# Substitutions in an antibody Fv directed at RelE

The target was the addiction module toxin RelE from Enterococcus.

Target sequence: MGNSLYSLSIAAQVERDLKEITFYLTELGMYQTNVDQLVNNIFDGLDQLQTHPLSGSPLANKTIIPTEIRYLIIDEYLIFYEVVERAVNVYRILSSKQDFINILKLN

Starting Fv, numbered sequentially along each chain: VH: QVQLVQSGAEVKKPGASVKVSCKASGYSILIYDMHWVRQAPGQGLEWMGYIIIFYGTTKYNEKFKGKATMTSDTSASTAYMELSSLRSDDTAVYYCARQRQSGNHLNYWGQGTTVTVSS VL: DIVMTQSPSTLSASVGDRVTITCKASQSISNKLAWYQQKPGKAPKLLISDASTLRSGVPSRFSGSGSGTEFTLTISSLQPDDFATYFCQQSDSDSWTFGQGTKLEIK

Predicted complex (target, then binder):
Amino acid sequence: MGNSLYSLSIAAQVERDLKEITFYLTELGMYQTNVDQLVNNIFDGLDQLQTHPLSGSPLANKTIIPTEIRYLIIDEYLIFYEVVERAVNVYRILSSKQDFINILKLN
Amino acid sequence: QVQLVQSGAEVKKPGASVKVSCKASGYSILIYDMHWVRQAPGQGLEWMGYIIIFYGTTKYNEKFKGKATMTSDTSASTAYMELSSLRSDDTAVYYCARQRQSGNHLNYWGQGTTVTVSS
Amino acid sequence: DIVMTQSPSTLSASVGDRVTITCKASQSISNKLAWYQQKPGKAPKLLISDASTLRSGVPSRFSGSGSGTEFTLTISSLQPDDFATYFCQQSDSDSWTFGQGTKLEIK
Repeated sequence: MGNSLYSLSIAAQVERDLKEITFYLTELGMYQTNVDQLVNNIFDGLDQLQTHPLSGSPLANKTIIPTEIRYLIIDEYLIFYEVVERAVNVYRILSSKQDFINILKLN
Repeated sequence: QVQLVQSGAEVKKPGASVKVSCKASGYSILIYDMHWVRQAPGQGLEWMGYIIIFYGTTKYNEKFKGKATMTSDTSASTAYMELSSLRSDDTAVYYCARQRQSGNHLNYWGQGTTVTVSS
Repeated sequence: DIVMTQSPSTLSASVGDRVTITCKASQSISNKLAWYQQKPGKAPKLLISDASTLRSGVPSRFSGSGSGTEFTLTISSLQPDDFATYFCQQSDSDSWTFGQGTKLEIK
């Protein structure tokens, strides 16, 4: 028990997504402690996927194109990922207010 | 499974430098802080500091400021620690260790890298 | 820096003994204390976090207690696999410190 961790693979674009999010919120005047807390909540969500890979929701209910992408909601942000065998592949982290269907090219 | 694999043993002369690598697998180093801990022969554990890989920022134990430089390369899934101006009392085993983001403890450790400094 | 002082420095005991190792902090660290076990030639292994939380896969004969400035690690019935060096570590400050270690030897 406890040897059931999924591997976690985070696309390079996710690092850029996170830096854009933190820059944007800082420019809006959010205190650094609140920005740091958001980042920590997102990282905790990513860590949780290694033990509970199906805890996010299927994205297929929101798109015309069939997809195996799932999303996990952390505050106003969506972590887009796919489970393939024993790996969690994280593709993007986007605001729920963005046109993420278009950004993910699922239209 | 999470694994941290460090570079091999090094023998150096006083005044040289050494760069130890710590390659991670089974997780992304982006989302965790990486600590470095040393252990001189027959001695206890000594915390050297950490790097917050997402921000690229470091916190050093004051004893090692100017001696140690911690860096990372997320595309290589690798953290690094460089020691400069080596002296014989830098002879030790150097460990990398991952901090759990929501915890205050080191839950995964590399196997250690022995650095021997002798003339 | 917060100084962590362990006692005793060396402890001789027999299989089946109940052993207690003490860790004192130079100031209150609430429950921000971890215990590690290290065998010769190996990296340390985390046993207990947050003073008393037993980590997954650690035998139930290990327990931790204490808060503030005084903490104990107890092994209720010593087994051959338990002969090792034990370290406490505080994380209350952003400059972490380890105790000097307690070597547990076979009598």

All structures and binding effects described here were predicted by computation rather than measured in the laboratory.

## CDR-H1 and its neighbours

The first variant combined heavy-chain Y27F and S28Y. Tyr27 had grazed target Leu8 and Gln50, while Ser28 lay against target Ile10. This form was predicted to grip RelE about as tightly as the starting design, which remained the baseline. Tyr28 kept the Ile10 contact. Elsewhere, a new hydrogen bond from heavy-chain Ser102 to target Asp44 may have offset those lost to target Leu8 and Glu15.

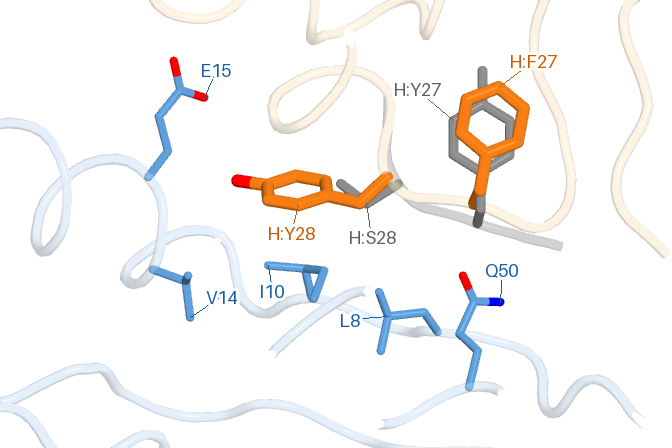
Heavy-chain Y27F and S28Y near target Leu8, Ile10 and Gln50, with old side chains gray, new ones orange and target residues blue. The close-ups each come from a single predicted structure, whose polar contacts are dashed; the text goes by what most predictions agree on, which may be fewer bonds.

Heavy-chain I31Y replaced an isoleucine that rested on target Phe43 and Leu46. After this substitution, the binder showed a large loss in predicted affinity relative to the baseline. No reliable complex emerged, possibly because tyrosine was too bulky for this hydrophobic patch.

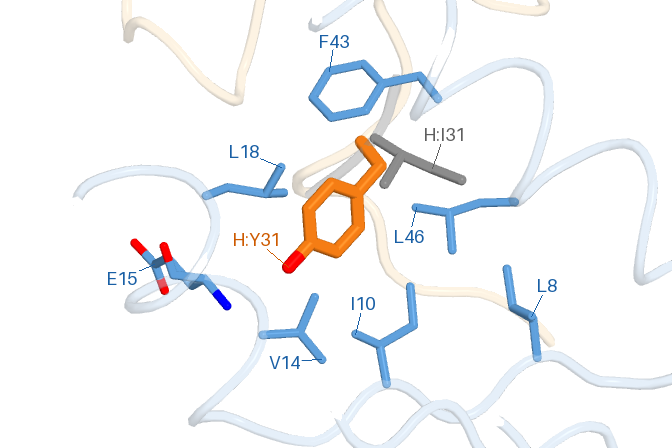
Heavy-chain I31Y with target Ile10, Phe43 and Leu46.

Heavy-chain I31M changed the same residue and came with heavy-chain Q101N, where glutamine had hydrogen-bonded to target Asn40 and leaned on Phe43. Introduced into the baseline, the pair produced a loss in computed binding. Met31 additionally reached target Leu8, Ile10 and Asp47, while Asn101 exchanged the glutamine's contacts for a hydrogen bond to target Asp44. Either methionine's flexibility or the shorter amide could have been responsible.

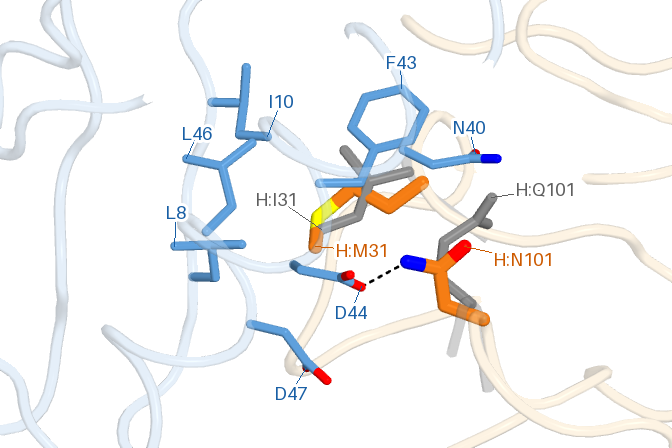
Heavy-chain I31M and Q101N with target Asn40, Phe43, Asp44 and Leu46.

Heavy-chain I31T, again facing target Phe43 and Leu46, was paired with light-chain T53K, at a position without stable target contact. In this binder, the substitutions sharply reduced predicted binding. The complex could not be modelled with confidence. A smaller, polar threonine plausibly suited the patch poorly, although the lysine's effect was not separated.

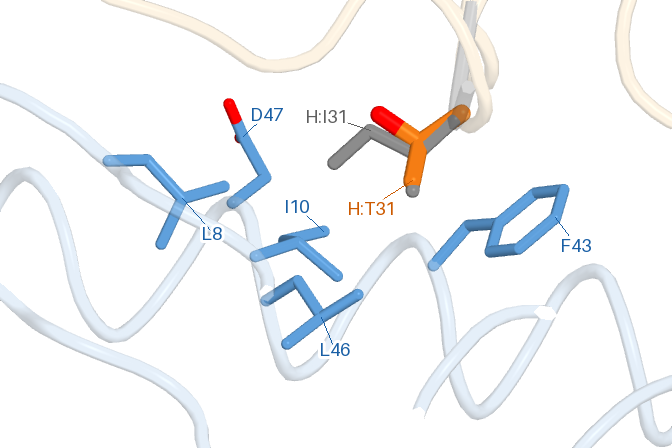
Heavy-chain I31T with target Ile10, Phe43 and Leu46.

Heavy-chain L30K and S102L altered a leucine lying against target Glu15 and a serine that only brushed target Asp44. Prediction placed the variant far below the baseline. Without a dependable structure, there was no evidence that Lys30 paired with Glu15, and the loss could not be assigned to either substitution.

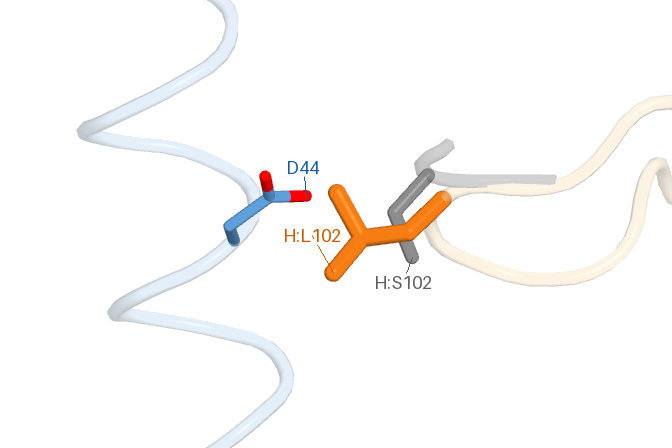
Heavy-chain S102L near target Asp44, overlaid on the earlier design's pose.

Heavy-chain I31P and Y32F changed both the contact with target Phe43 and Leu46 and a tyrosine that touched and hydrogen-bonded to target Asp47. This form was predicted to hold the target less tightly. Pro31 still met the hydrophobic patch and Phe32 still touched Asp47, but without the hydroxyl's bond. Bonds to target Gln50 and Glu15 also disappeared while new contacts formed with target Leu8, suggesting an unhelpful shift of the loop.

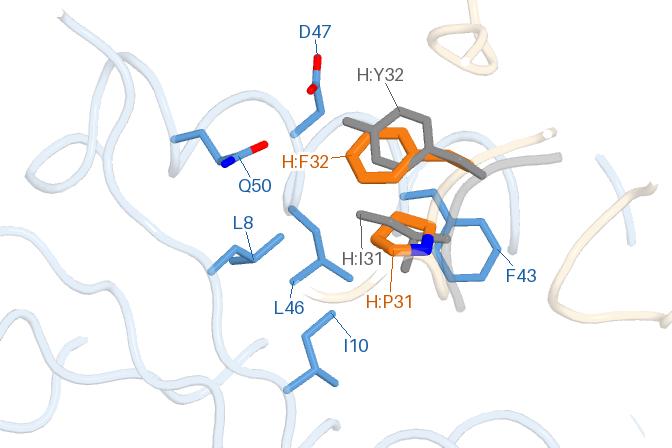
Heavy-chain I31P and Y32F with target Phe43, Leu46 and Asp47.

## CDR-H2 and the acidic helix face

Heavy-chain I52N replaced a residue that made no persistent contact with RelE. After the substitution, the binder showed a gain in predicted affinity and became the baseline. Asn52 also stayed clear of the target, but nearby heavy-chain Tyr55 now packed against target Asp36, so the benefit may have come indirectly through the seating of the loop.

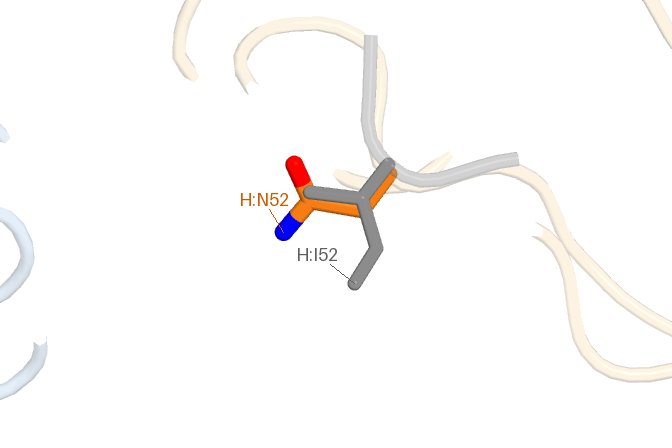
Heavy-chain I52N, with no target residue close enough to be drawn.

Heavy-chain Q101E put a charge on the side chain that had bonded to target Asn40 and rested against Asn40 and Phe43. Introduced into the new baseline, it produced a loss in modelled binding. Glu101 gave up those contacts and sat near target Asp44, where like charges probably repelled in this arrangement.

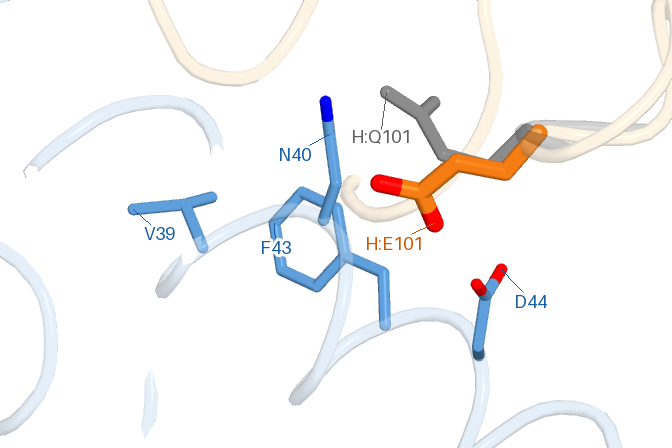
Heavy-chain Q101E with target Asn40, Phe43 and Asp44.

Heavy-chain Y32N removed the ring and hydroxyl that engaged target Asp47. In this binder, it reduced predicted binding. Asn32 made no lasting target contact, and a new salt bridge from heavy-chain Arg98 to Asp47 apparently failed to compensate.

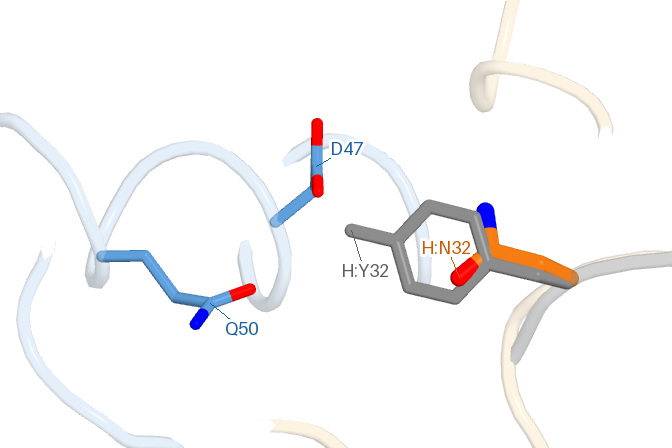
Heavy-chain Y32N with target Asp47 and Gln50.

Heavy-chain Y32N was then combined with R100I, removing both the tyrosine's contacts and the arginine's salt bridge with target Asp47. Computation ranked the pair far below the baseline and yielded no trustworthy binding geometry. The fall exceeded that for Y32N alone, suggesting that losing both partners of Asp47 was especially costly.

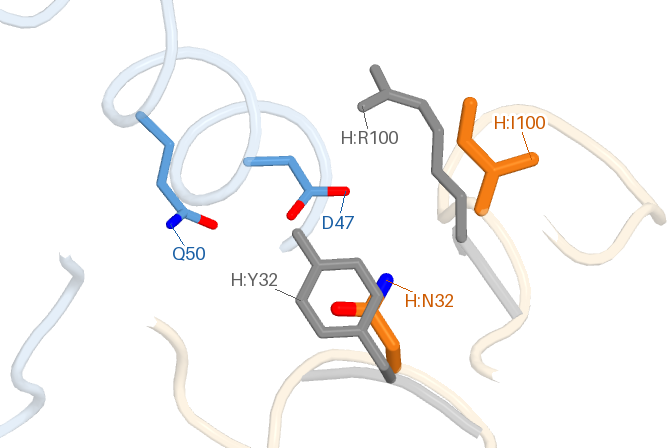
Heavy-chain Y32N and R100I with target Asp47 and Gln50.

Heavy-chain G103K added a positive side chain where glycine had no regular contact with RelE. The G103K form was predicted to grip more tightly and was carried forward. Lys103 made no stable contact itself, but heavy-chain Arg100 gained a salt bridge to target Asp44, while heavy-chain Gln101 left target Phe43. The lysine may have reshaped the loop or complemented the acidic surface from a distance.

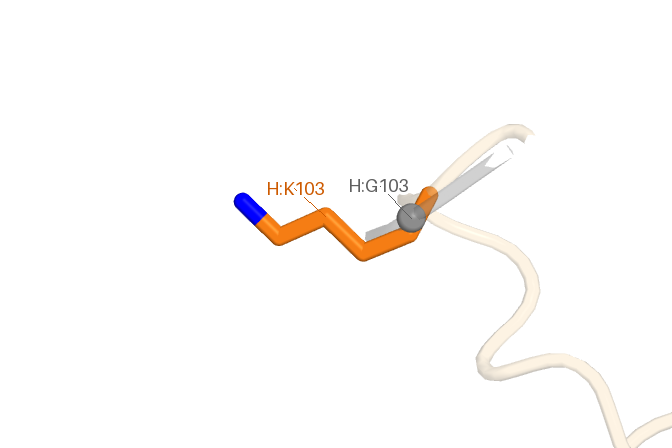
Heavy-chain G103K, with no target residue within drawing range.

Heavy-chain L30D changed the leucine beside target Glu15, and heavy-chain F54W enlarged a ring nestled among target Leu18, Lys19, Thr22, Val39 and Phe43. After these substitutions, predicted affinity fell far short of the baseline. No convincing complex was obtained. Repulsion from Glu15 and crowding by tryptophan were both plausible, but neither was tested alone.

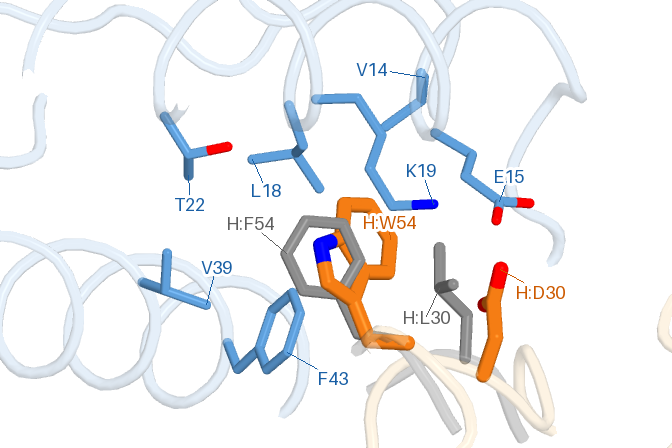
Heavy-chain L30D and F54W near target Glu15, Leu18, Val39 and Phe43, overlaid on the earlier design's pose.

## CDR-H3 and the interface periphery

Heavy-chain Q101E and S102T were applied where Gln101 now rested on target Asn40 and Ser102 hydrogen-bonded to target Asp44. Together they produced a loss in computed binding. Thr102 kept the bond and packed against both target residues, whereas Glu101 scarcely reached Asn40, a possible source of the loss.

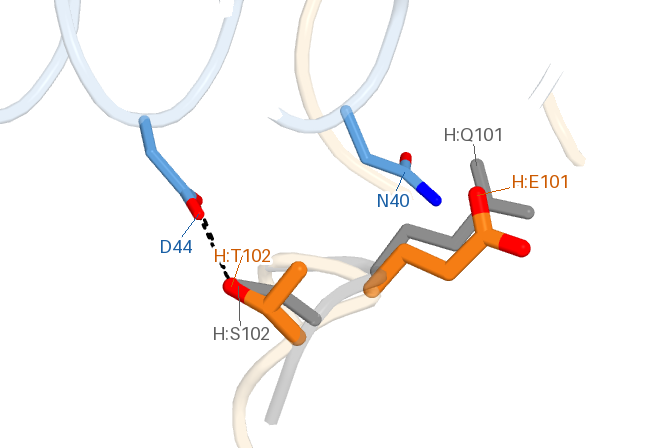
Heavy-chain Q101E and S102T with target Asn40 and Asp44.

Heavy-chain S102T alone added a methyl group beside the hydroxyl bonded to target Asp44. It did not appreciably alter predicted binding and was not retained. Threonine again kept the bond and lay against target Asn40 and Asp44, apparently to little advantage. This implicated Q101E in the preceding loss.

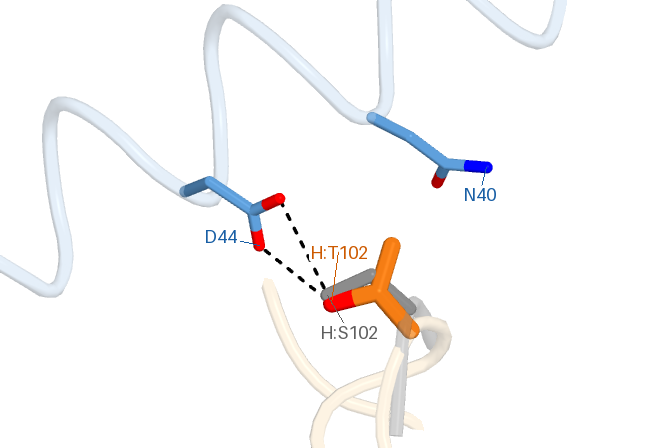
Heavy-chain S102T with target Asn40 and Asp44.

Heavy-chain I53P and light-chain S93D both changed residues lacking sustained target contact. Prediction placed the variant roughly level with the baseline, which was kept. Neither new residue engaged RelE, and contacts gained elsewhere with target Leu5, Glu15 and Gln50 brought no evident benefit.

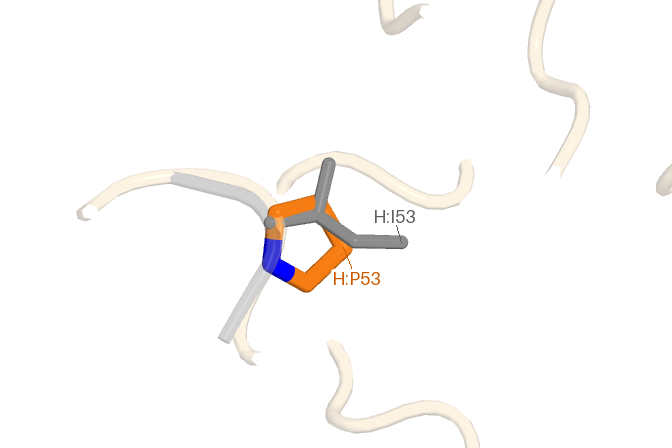
Heavy-chain I53P, with no target residue near enough to appear.

Heavy-chain D33N, at a position without steady contact, was combined with S102T, at the heavy-chain serine bonded to target Asp44. This form was predicted to hold RelE more tightly and became the baseline. Thr102 behaved as before, and Asn33 remained out of contact. Because S102T alone had been neutral, D33N appeared decisive, by itself or with the threonine, perhaps by removing a negative charge from a loop facing acidic residues.

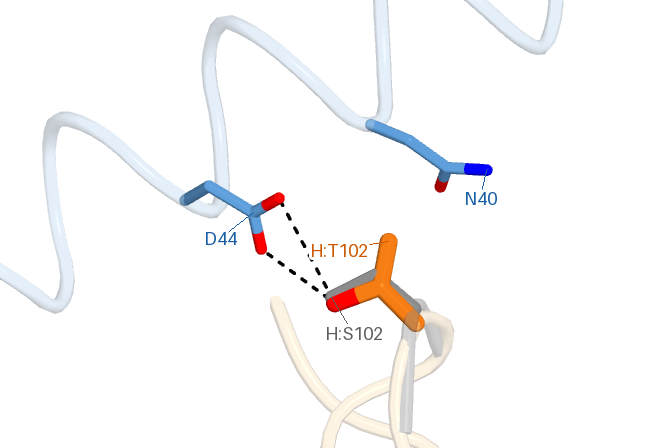
Heavy-chain S102T beside target Asn40 and Asp44.

Heavy-chain G26N and R100A replaced a glycine whose backbone bonded to target Leu8 and Gln50, and an arginine salt-bridged to target Asp44 and Asp47. The binder showed near parity in predicted affinity, so the baseline stood. Asn26 kept the Leu8 bond, Ala100 lost contact, and heavy-chain Thr102 lost its bond to Asp44. New contacts from heavy-chain Tyr32 to target Gln50, and from heavy-chain Gln101 to target Phe43 and Asp44, may have compensated.

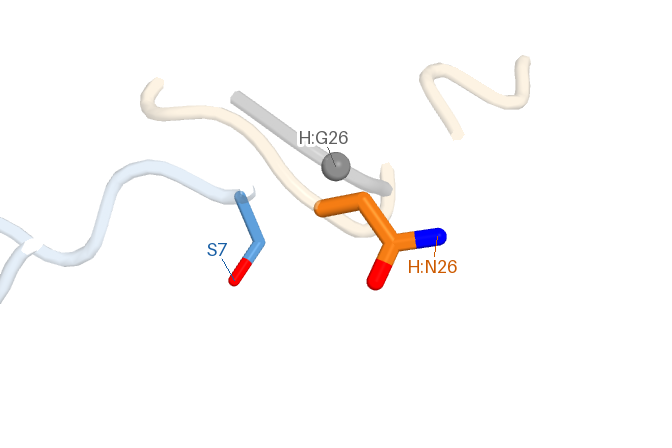
Heavy-chain G26N beside target Ser7.

Heavy-chain Q101E was paired with heavy-chain N107D. By now Gln101 only skimmed target Asn40 and Phe43, and Asn107 had no stable contact. The pair produced a gain in computed binding and was retained. Glu101 packed against Asn40, while Asp107 stayed off the target. Heavy-chain Arg100 gained a hydrogen bond to target Asn40 and heavy-chain Ile31 reached target Asp47, although heavy-chain Tyr55 lost its packing against target Asp36. Given the earlier losses with glutamate, its effect probably depended on Asp107 or the changed baseline, but no variant distinguished these explanations.

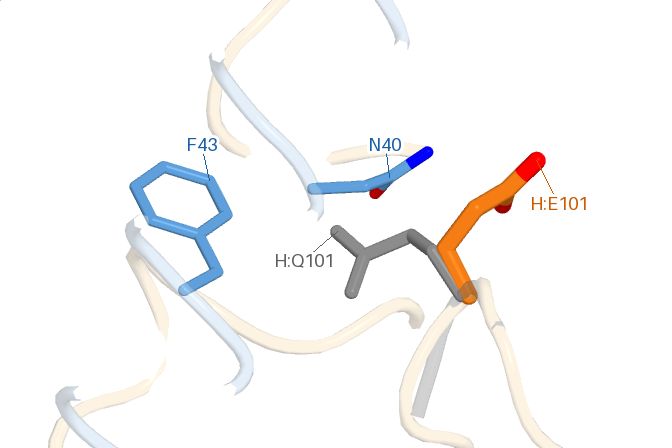
Heavy-chain Q101E with target Asn40 and Phe43.

## The interface as a whole

This variant was the best overall, with predicted binding far above that of the starting design. It carried heavy-chain D33N, I52N, Q101E, S102T, G103K and N107D.

Final sequence: VH: QVQLVQSGAEVKKPGASVKVSCKASGYSILIYNMHWVRQAPGQGLEWMGYINIFYGTTKYNEKFKGKATMTSDTSASTAYMELSSLRSDDTAVYYCARQRETKNHLDYWGQGTTVTVSS VL: DIVMTQSPSTLSASVGDRVTITCKASQSISNKLAWYQQKPGKAPKLLISDASTLRSGVPSRFSGSGSGTEFTLTISSLQPDDFATYFCQQSDSDSWTFGQGTKLEIK

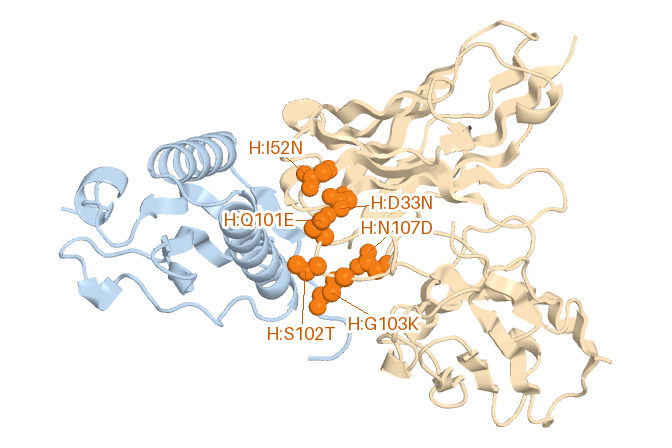
The final complex, with RelE pale blue, the binder pale orange and side chains differing from the start as orange spheres.

The predictions favored an interface carried by the heavy chain. Its hydrophobic centre comprised a branched aliphatic Ile31 against target Phe43 and Leu46, and an aromatic Phe54 among target Leu18, Lys19, Val39 and Phe43. Around these, heavy-chain Tyr32, Tyr55 and Thr102 offered hydrogen bonds to target Asp47, Asp36 and Asp44, respectively. Heavy-chain Ser28 and Leu30 covered target Ile10 and Glu15, and the backbone at heavy-chain position 26 paired with target Leu8. Heavy-chain Arg100 complemented the acidic helix, although it was dispensable alongside G26N with Tyr32 intact.

The predictions disfavored every variant that replaced heavy-chain Ile31 or Tyr32, as well as the paired substitutions that charged heavy-chain position 30 or enlarged Phe54. Glutamate at heavy-chain position 101 was favored only with Asp107 in the later baseline. Every predicted gain included a substitution at a position without stable target contact, so the favored approach was to preserve the hydrophobic centre and its surrounding hydroxyls while adjusting the loop residues that supported them.